Antibody Fv variants against CcmK4

The target is the carboxysome shell protein CcmK4 from Synechocystis sp.: SAQSAVGSIETIGFPGILAAADAMVKAGRITIVGYIRAGSARFTLNIRGDVQEVKTAMAAGIDAINRTEGADVKTWVIIPRPHENVVAVLPIDFSPEVEPFREAAEGLNRR

The starting Fv, numbered sequentially along its heavy (H:) and light (L:) chains, is: VH: QVQLQESGPGLVKPSQTLSLTCSFSGFSLSTSGLGIGWIRQPSGKGLEWLAYIKYDDEIAYNPSLKSRLTISKDTSKNQVSLKITSVTAADTAVYFCARVKSKAFQYWGQGTLVTVSS VL: DIQMTQSTSSLSASVGDRVTITCRASQRIGLSLAWYQQKPGKAVKLLIYYAFVRKSGVPSRFSGSGSGTDYTLTISSLQQEDFATYFCQQIESKPRTFGQGTKLEIK

Computed backbone of the complex, before any changes:
Amino acid sequence: SAQSAVGSIETIGFPGILAAADAMVKAGRITIVGYIRAGSARFTLNIRGDVQEVKTAMAAGIDAINRTEGADVKTWVIIPRPHENVVAVLPIDFSPEVEPFREAAEGLNRR
Amino acid sequence: QVQLQESGPGLVKPSQTLSLTCSFSGFSLSTSGLGIGWIRQPSGKGLEWLAYIKYDDEIAYNPSLKSRLTISKDTSKNQVSLKITSVTAADTAVYFCARVKSKAFQYWGQGTLVTVSS
Amino acid sequence: DIQMTQSTSSLSASVGDRVTITCRASQRIGLSLAWYQQKPGKAVKLLIYYAFVRKSGVPSRFSGSGSGTDYTLTISSLQQEDFATYFCQQIESKPRTFGQGTKLEIK
Repeated sequence: SAQSAVGSIETIGFPGILAAADAMVKAGRITIVGYIRAGSARFTLNIRGDVQEVKTAMAAGIDAINRTEGADVKTWVIIPRPHENVVAVLPIDFSPEVEPFREAAEGLNRR
Repeated sequence: QVQLQESGPGLVKPSQTLSLTCSFSGFSLSTSGLGIGWIRQPSGKGLEWLAYIKYDDEIAYNPSLKSRLTISKDTSKNQVSLKITSVTAADTAVYFCARVKSKAFQYWGQGTLVTVSS
Repeated sequence: DIQMTQSTSSLSASVGDRVTITCRASQRIGLSLAWYQQKPGKAVKLLIYYAFVRKSGVPSRFSGSGSGTDYTLTISSLQQEDFATYFCQQIESKPRTFGQGTKLEIK
């Protein structure tokens, strides 16, 4: 099957990452596959999906953070086809917990 | 409602110091991620970035003008000031202030014309 | 300094047309690009930042694309209110340099 894209975004503050997560899943056919809490109130969110859906979701997420008072986007990246070795090691792969959301998003894509 | 307004002297003589004030409302510059920047536009020409100052006191100046520029903020008054020393006719322009977030100028003032003339 | 070039200074178009405005950076800027709209007598408006992120409140007919050094702003169906001057700006490094602008005029 086709390898999906990955989007990753780091923000300051939990309200910002919450707003980003909600905006992303509503804007694009993507699956949230990871959430990483780092020190100093930094949070990273990882999403997967078709590259255009990831771009749409990332744009919505970035703007949602910027509309959230006190939140700040630290960095972000989109990788259209992450190498399988990267997916095997970093926390950006689908897990059993998220598979139902992957199936829903991919079902909408096949229409 | 986010609003910004520039104020300045209108007319300044060569060699003097130009002082500009950006007064804003609808947000506080103490809010994380925010900054105020200054941009100018000479008549019939493009836009030139001058400086910004951020909530955490980070300051940046356009290197081509750096020796002549001073930016400062007064968070309690919701004001940011820009001074340009030793002005010449080349400093005649419309001056804008704008709120910065995510490196972009998200909201702009209407601009104020400053003319440098003897 | 990173130089930004908008090779077209003026563009004529009709309401309903699809319009594309281009911007080239003198070096790679990693999608760190913004687009602004300027109309006489009005405040400058941010349309797009990070090359493809549309600011909240900007109509969906505006979109941005590109990578590396080459970027575009597209208006999918031009409206009467879209006649204005459009500037790109790199936001990768300081100074935050602007393109010269592209004036979009009614045909």

All structures and binding changes here come from computational prediction, and none has been measured in the lab.

Trial 1 makes L:Leu31Tyr, and the predicted effect on affinity is beneficial. The leucine, in CDR-L1, only grazes target Trp76, whereas the tyrosine rests against it. An aromatic ring probably offers the broad indole of tryptophan more surface than a short, branched side chain can. This variant becomes the incumbent, the best design so far and the one on which further mutations are made.

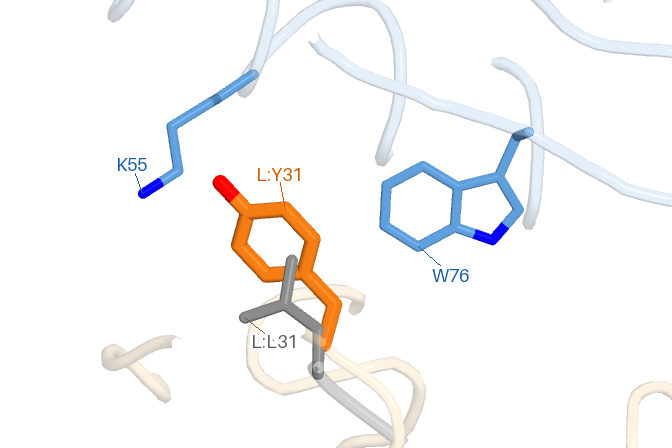
L:Leu31Tyr is shown with the old side chain in gray, the new one in orange, and target Lys55 and Trp76 in blue. Here and below, any dashes link polar atoms that lie close in one sampled model; a bond that most other predictions lack is treated as absent in the text.

In trial 2, think of H:Ser102Thr + L:Val53Ile as a large downgrade to predicted binding. H:Ser102, in CDR-H3, hydrogen bonds to target Asn66, while the threonine gives up that bond and leans on target Val73. In CDR-L2, the isoleucine covers target Ala59 and Ile62 as the valine does, but its neighbours shift: L:Tyr49 loses its hydrogen bond to target Asp63, L:Tyr50 leaves target Ile62, and L:Phe52 leaves target Ala59. New packing at target Gly70 and Ile78 does not compensate. Each mutation adds just one carbon, which suggests that at least one site has little spare room. Neither is kept.

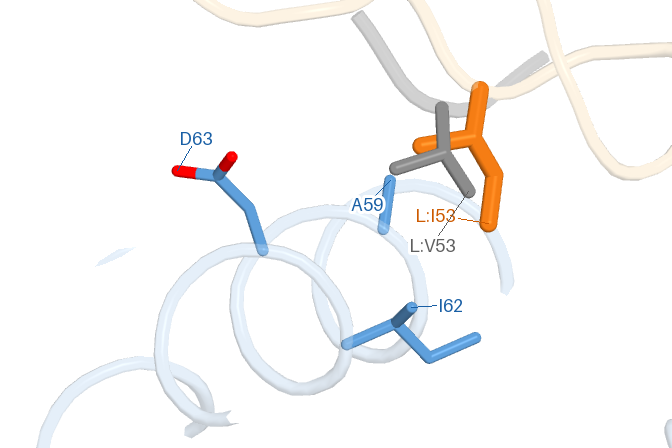
L:Val53Ile is shown with target Ala59, Ile62 and Asp63.

For trial 3, consider H:Ser32Ile + L:Phe52Met + L:Lys94Ile, which is expected to improve binding. In CDR-L2, the methionine keeps the phenylalanine's contacts with target Lys55 and Trp76 but lets go of Ala59. Position H:32, in CDR-H1, skims target Ile12 and Gly70 to Asp72 both before and after, and L:94, in CDR-L3, has no lasting contact in either form. L:Tyr49 also loses its bond to target Asp63. A flexible methionine may settle more easily than a rigid ring, but the contacts do not explain the gain, and no single mutation can take the credit. All three pass into the new incumbent.

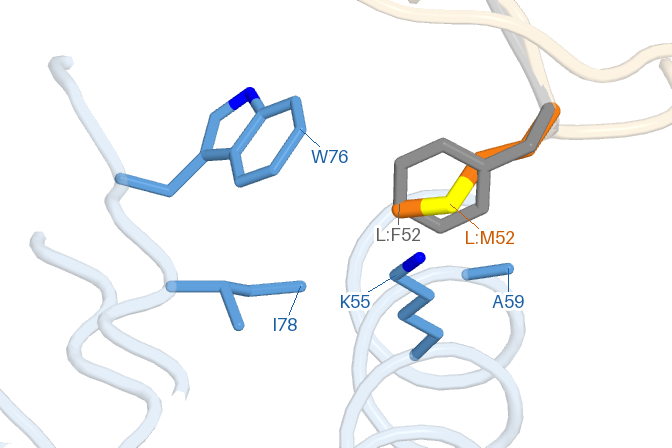
L:Phe52Met is shown with target Lys55, Ala59, Trp76 and Ile78.

In trial 4, swapping in H:Phe105Leu is predicted to leave the Fv about as good a binder as the incumbent. Although this position belongs to CDR-H3, neither side chain engages the target steadily, which may be why the ring is dispensable. Elsewhere, H:Thr31 gains packing and a hydrogen bond with target Glu69, and H:Ile32 settles on target Gly70, with no evident benefit. The incumbent keeps its phenylalanine.

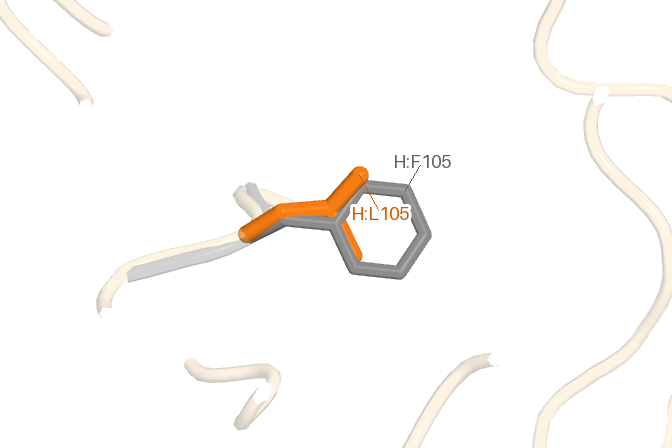
H:Phe105Leu is shown, with no target residue near enough to draw.

Trial 5 is the mutant H:Phe105Leu + L:Ser32Asn, and its modelled target binding is roughly preserved. Like H:105, position L:32 in CDR-L1 has no regular partner on the target with either residue, so exchanging one small polar side chain for another plausibly matters little. L:Ser56 comes away from target Arg67 at no apparent cost. The incumbent stands.

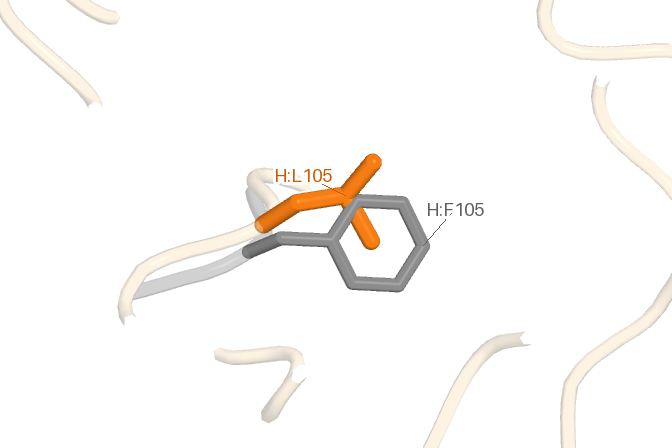
H:Phe105Leu is shown, with the target out of drawing range.

The binder bearing H:Ile36Val + H:Phe105Leu, in trial 6, is predicted to perform much like the incumbent. Both mutations trim hydrophobic side chains that have no stable hold on the target, one in CDR-H1 and one in CDR-H3. L:Met52 loses its packing against target Lys55, so that contact seems expendable in this setting. Neither mutation is carried forward.

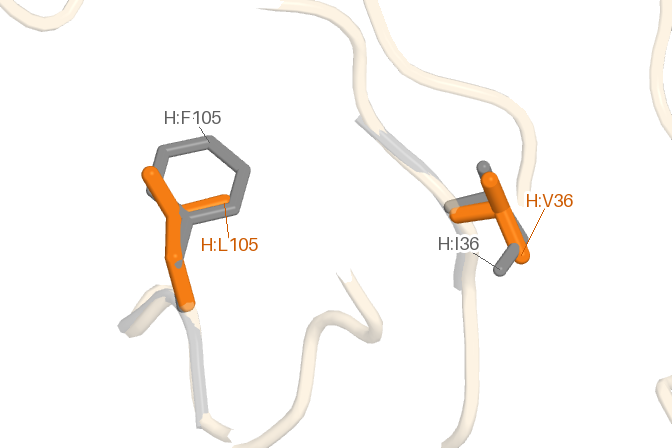
H:Ile36Val and H:Phe105Leu are shown, with no target residue close by.

Trial 7 makes H:Thr31Trp + L:Tyr49Lys, and the computed effect on affinity is strongly detrimental. L:Tyr49 is a framework residue with two jobs, lying against target Ile62 and hydrogen bonding to Asn66. H:Thr31, in CDR-H1, merely brushes target Gly70. The mutant cannot be placed reliably on the target, so its contacts are unknown. Replacing a ring with a charge beside an isoleucine is a likely cost, though the bulky tryptophan could also contribute. Both are dropped.

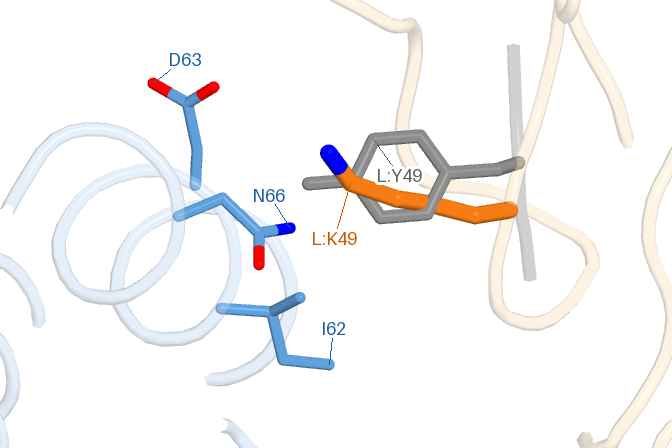
L:Tyr49Lys is shown with target Ile62, Asp63 and Asn66.

In trial 8, think of H:Ser102Thr + L:Met52Phe + L:Lys55Ala as a major downgrade to modelled binding. The threonine again trades the hydrogen bond to target Asn66 for packing on Val73. The phenylalanine regains target Ala59, while shortening L:Lys55 in CDR-L2 removes a faint contact with target Asp63. H:Ile32 picks up target Gly70, and L:Ser56 releases target Arg67. The lost serine bond is shared with trial 2, which makes it a reasonable suspect. The incumbent is unchanged.

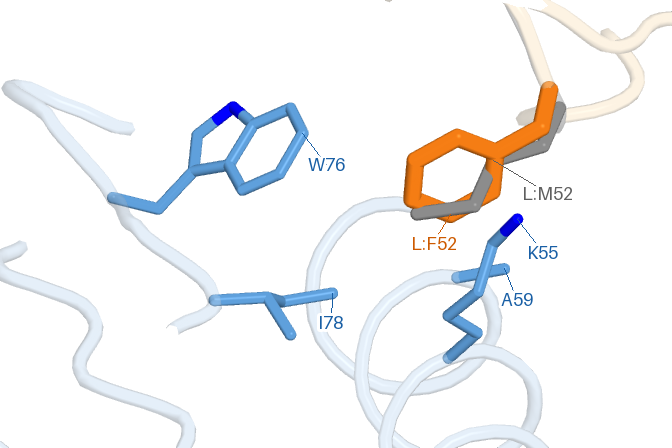
L:Met52Phe is shown with target Lys55, Ala59, Trp76 and Ile78.

For trial 9, consider H:Ile32Leu + L:Val53Tyr + L:Ser56Glu, which is expected to worsen binding greatly. In the incumbent, L:Val53 sits on Ala59 and Ile62 of the target helix, L:Ser56 meets target Arg67, and H:Ile32 lies loosely by target Ile12 and Gly70 to Asp72. No trustworthy bound arrangement emerges for the variant. Tyrosine may be too large for the valine's place against the helix, although its effect cannot be separated from the other two. None is kept.

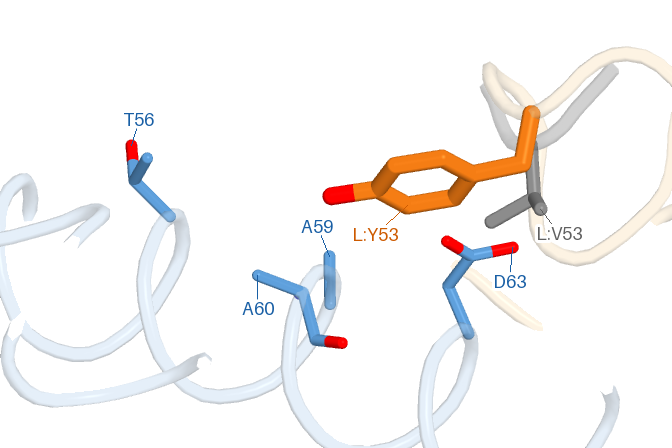
L:Val53Tyr is shown with target Thr56, Ala59, Ala60 and Asp63, the old binder laid onto the new pose.

In trial 10, swapping in L:Tyr49Asn + L:Val53His + L:Ser56Phe is predicted to leave the Fv a far weaker binder. The three original residues line the target helix, together reaching Ala59, Ile62, Asn66 and Arg67. The variant's position on the target is too uncertain to read contacts from. Two side chains that cover target Ile62 become more polar at once, which probably suits that nonpolar surface poorly. The incumbent remains.

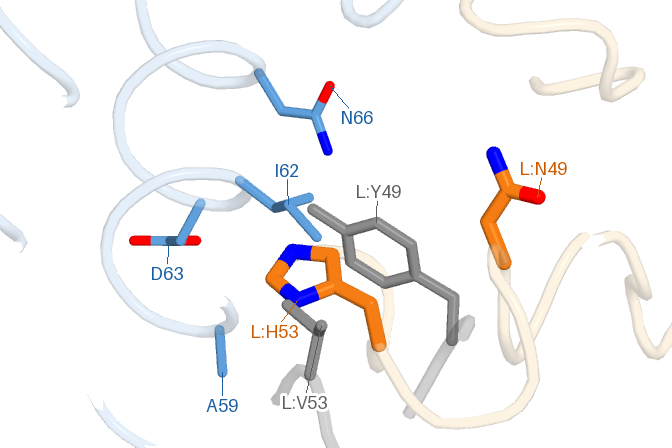
L:Val53His and L:Tyr49Asn are shown with target Ala59, Ile62, Asp63 and Asn66.

Trial 11 is the mutant H:Ile32Thr + H:Ser102Asn + H:Phe105Leu, and its computed target binding is diminished. The threonine lies more closely on target Ile12 and Asp72 than the isoleucine does, and the asparagine retains a hydrogen bond to target Asn66. L:Met52 slips off target Lys55. Since H:Phe105Leu is about neutral alone, the cost probably lies with the other two. The decline is milder than in the variants with H:Thr102, consistent with the bond being useful, but the mutations are still set aside.

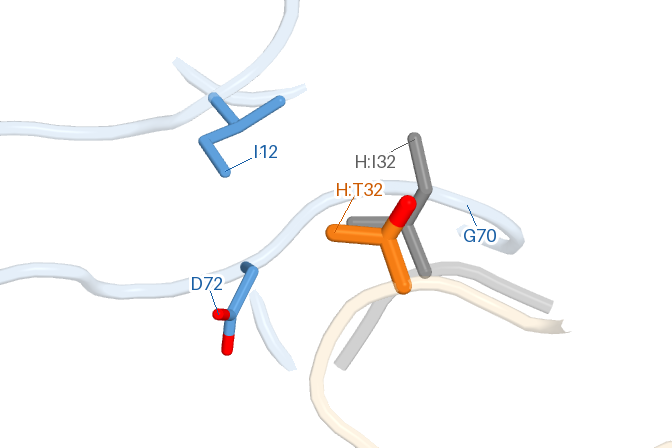
H:Ile32Thr is shown with target Ile12, Gly70 and Asp72.

The binder bearing H:Thr31His + H:Gly33Asn, in trial 12, is predicted to underperform the incumbent. The original CDR-H1 residues make only glancing contact with target Gly70 and Asp72. The histidine now hydrogen bonds to target Glu69, and the asparagine rests on target Asp72 while bonding to the backbone of Ala71. H:Ile32 also reaches target Gly70. Meanwhile H:Lys101, in CDR-H3, moves its hydrogen bond from the backbone of target Ala71 to that of Asn66. The asparagine may be displacing the lysine, and new polar contacts may not repay the cost of shedding water. Neither mutation is retained.

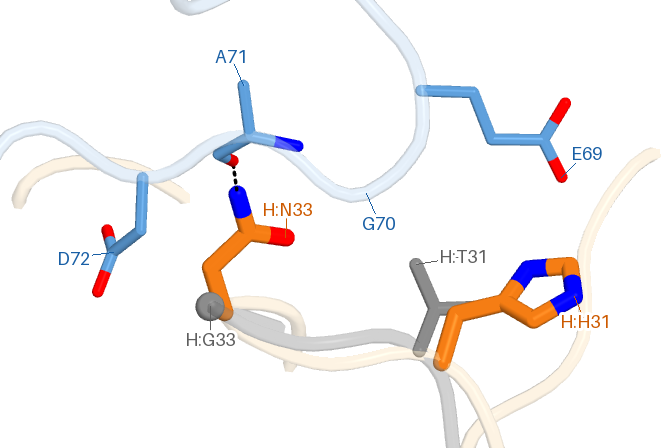
H:Gly33Asn and H:Thr31His are shown with target Glu69, Gly70, Ala71 and Asp72.

Trial 13 makes H:Gly33Lys + L:Met52Phe, and the expected effect on affinity is severely detrimental. The lysine lies against target Asp72, which the glycine scarcely reaches, and the phenylalanine adds target Ala59. H:Ile32 meets target Glu69, and hydrogen bonds form from H:Lys101 to the target Asn66 backbone and from L:Tyr49 to target Asp63. Only the contact of L:Ser56 with target Arg67 disappears, so the contacts do not account for the drop. Glycine may allow a loop shape that other residues strain, which would also fit trial 12. The incumbent holds.

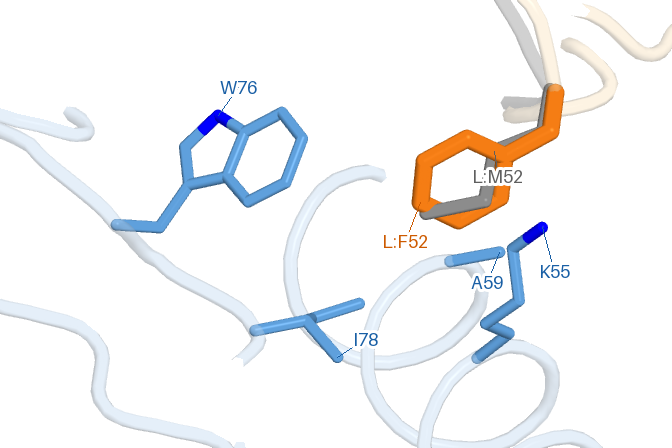
L:Met52Phe is shown beside target Lys55, Ala59, Trp76 and Ile78.

In trial 14, think of L:Ser32Asn + L:Lys55Phe as an upgrade to predicted binding. Neither new side chain has a persistent target contact. The slight touch of L:Lys55 on target Asp63 goes, as does the packing of L:Ser56 on target Arg67, so direct contacts offer no explanation. L:Ser32Asn makes little difference in trial 5, which points tentatively to the phenylalanine, perhaps as a support for CDR-L2, though it is not tested alone. Both mutations join the incumbent.

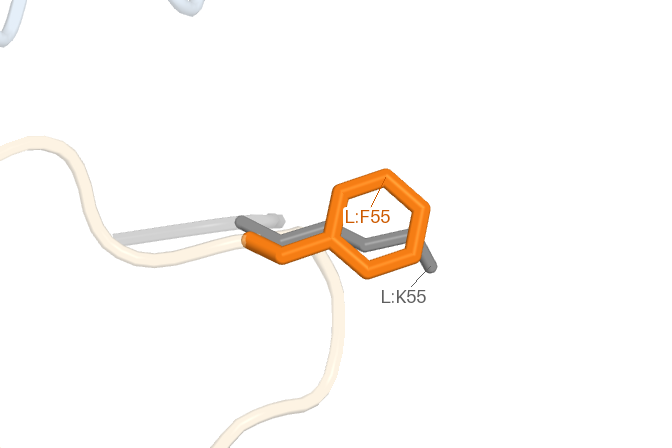
L:Lys55Phe is shown, with no target residue near enough to draw.

For trial 15, consider H:Ser102Thr + L:Tyr31Asp + L:Val53Ile, which is expected to worsen binding sharply. In the incumbent, L:Tyr31 spans Trp76 and Ile78 on a target strand, H:Ser102 bonds to target Asn66, and L:Val53 covers target Ala59 and Ile62. The variant yields no dependable complex. A short, charged aspartate seems a poor match for the hydrophobic strand, but the other two mutations already fare badly together in trial 2, so its share is unclear. All three are discarded.

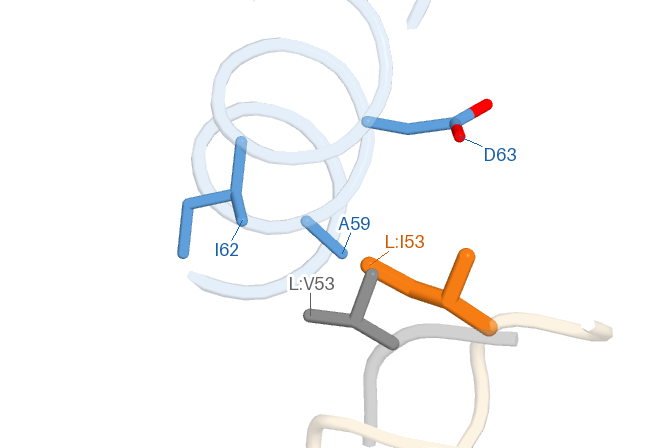
L:Val53Ile is shown beside target Ala59, Ile62 and Asp63.

In trial 16, swapping in H:Ser102Thr + L:Met52Phe is predicted to leave the Fv a much weaker binder. Once more the threonine contacts target Val73 in place of bonding to Asn66. Next to it, H:Lys101 stops packing on target Asn66 and bonds to its backbone. The phenylalanine keeps target Lys55 and Trp76 and adds Ala59. Threonine's extra methyl group may turn its hydroxyl away from the serine's partner, although the ring at L:52 could share the blame. The incumbent stays.

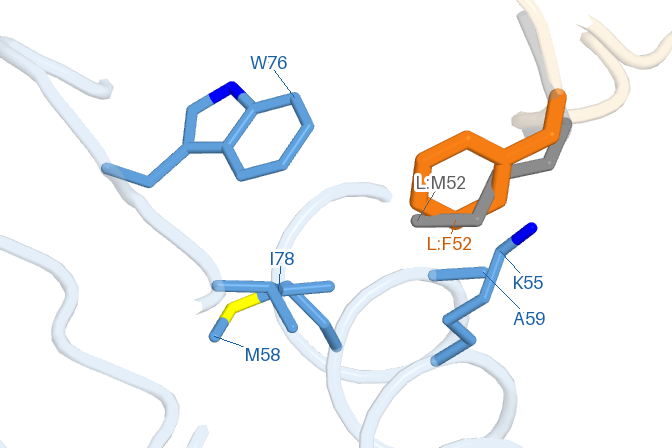
L:Met52Phe is shown with target Lys55, Met58, Ala59, Trp76 and Ile78.

Trial 17 is the mutant L:Tyr50Ile + L:Val53Glu + L:Ser56Asp, and its modelled target binding is greatly diminished. All three positions are in CDR-L2. L:Tyr50 bridges the target's helix and strand through Ile62 and Trp76, L:Val53 rests on target Ala59 and Ile62, and L:Ser56 just reaches target Arg67. How the mutant would dock is unresolved. Isoleucine may be too short to form the bridge, and the new carboxylates would lie along a helix bearing a nonpolar patch and the acidic target Asp63. None is adopted.

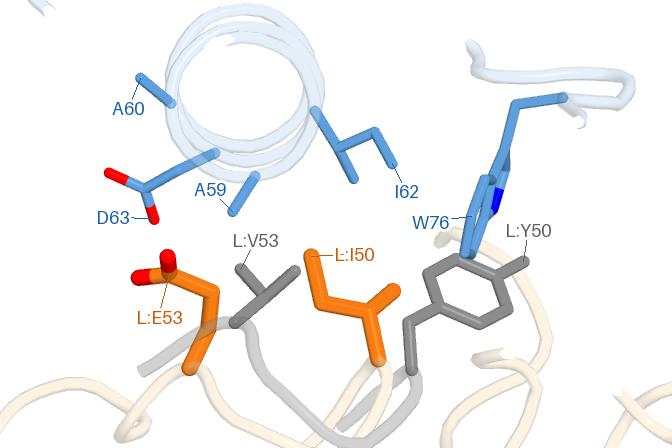
L:Tyr50Ile and L:Val53Glu are shown with target Ala59, Ala60, Ile62, Asp63 and Trp76.

The binder bearing H:Lys101Glu + L:Val53Asn, in trial 18, is predicted to underperform the incumbent by a wide margin. H:Lys101 lies along target Asn66 and donates a hydrogen bond to the backbone of target Ala71, which a charged glutamate cannot do. Asparagine is close to valine in size but would bring a polar amide to target Ala59 and Ile62. Either could be costly, and with no credible placement for the variant both explanations remain inferences. The pair is dropped.

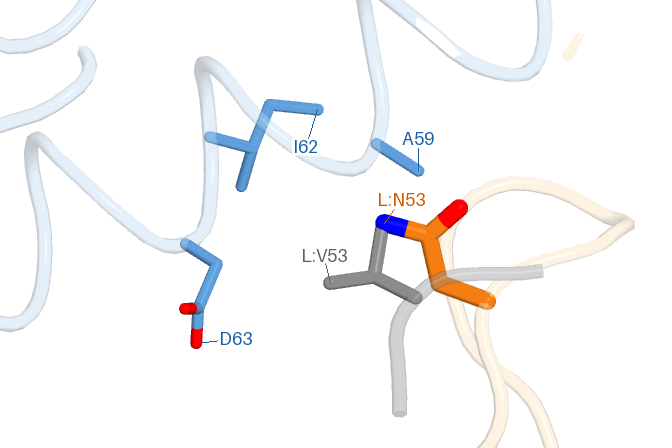
L:Val53Asn is shown with target Ala59, Ile62 and Asp63.

Trial 19 makes L:Tyr31Arg + L:Val53Ile, and the predicted effect on affinity is heavily detrimental. The ring that covers target Trp76 and Ile78 gives way to a flexible, charged side chain, and the valine on target Ala59 and Ile62 grows by a carbon. The modelled complex is too uncertain to show new contacts. Lost aromatic packing, crowding at the helix, or both could be responsible. The incumbent is retained.

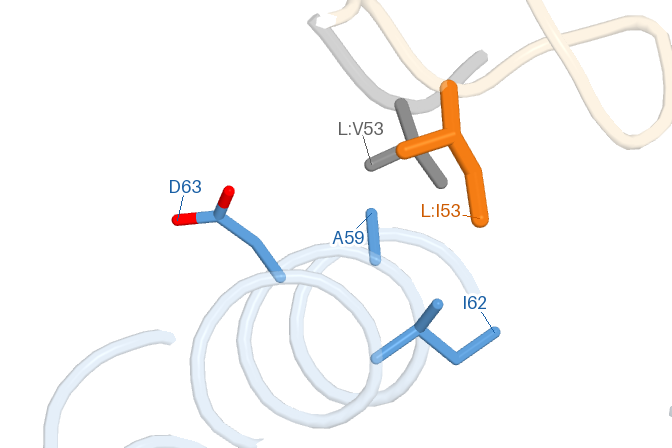
L:Val53Ile is shown next to target Ala59, Ile62 and Asp63.

The best design overall is that of trial 14, which is predicted to bind far better than the start. It carries H:Ser32Ile + L:Leu31Tyr + L:Ser32Asn + L:Phe52Met + L:Lys55Phe + L:Lys94Ile, and its interface is modelled with confidence.

Its sequence is: VH: QVQLQESGPGLVKPSQTLSLTCSFSGFSLSTIGLGIGWIRQPSGKGLEWLAYIKYDDEIAYNPSLKSRLTISKDTSKNQVSLKITSVTAADTAVYFCARVKSKAFQYWGQGTLVTVSS VL: DIQMTQSTSSLSASVGDRVTITCRASQRIGYNLAWYQQKPGKAVKLLIYYAMVRFSGVPSRFSGSGSGTDYTLTISSLQQEDFATYFCQQIESIPRTFGQGTKLEIK

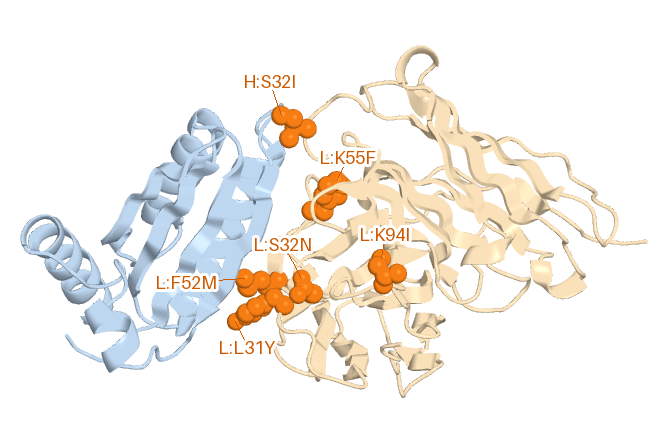
The whole final complex is shown with the target in pale blue, the binder in pale orange, and side chains that differ from the start as orange spheres.

Against CcmK4, the predictions favor a light chain that covers the hydrophobic surface between the target's helix and strand. They prefer tyrosine at L:31 over target Trp76 and Ile78, the only gain traced to a single mutation. They also favor keeping the rings of L:Tyr50, across target Ile62 and Trp76, and L:Tyr49, which combines packing on target Ile62 with a hydrogen bond to Asn66. A flexible methionine at L:52, against target Lys55 and Trp76, and a compact, nonpolar valine at L:53, against target Ala59 and Ile62, complete the patch.

From the heavy chain, the predictions favor specific polar contacts: a small serine at H:102 bonding to target Asn66, and a lysine at H:101 reaching the backbone of target Ala71. H:Ile32 adds packing on target Ile12 and Gly70, with glycine preferred beside it at H:33. Away from direct contact, H:36 and H:105 tolerate slightly smaller hydrophobic residues, and phenylalanine at L:55 may help indirectly.

The predictions disfavor variants with threonine at H:102, glutamate at H:101, larger or polar residues at L:53, a return to phenylalanine at L:52, or nonaromatic replacements for the interface tyrosines. These mutations all come in combinations, so each warning is an inference. Extra contacts alone are a poor guide, since the variants that reach further onto target Glu69 to Asp72 through new CDR-H1 side chains at H:31 or H:33 are predicted to bind less well.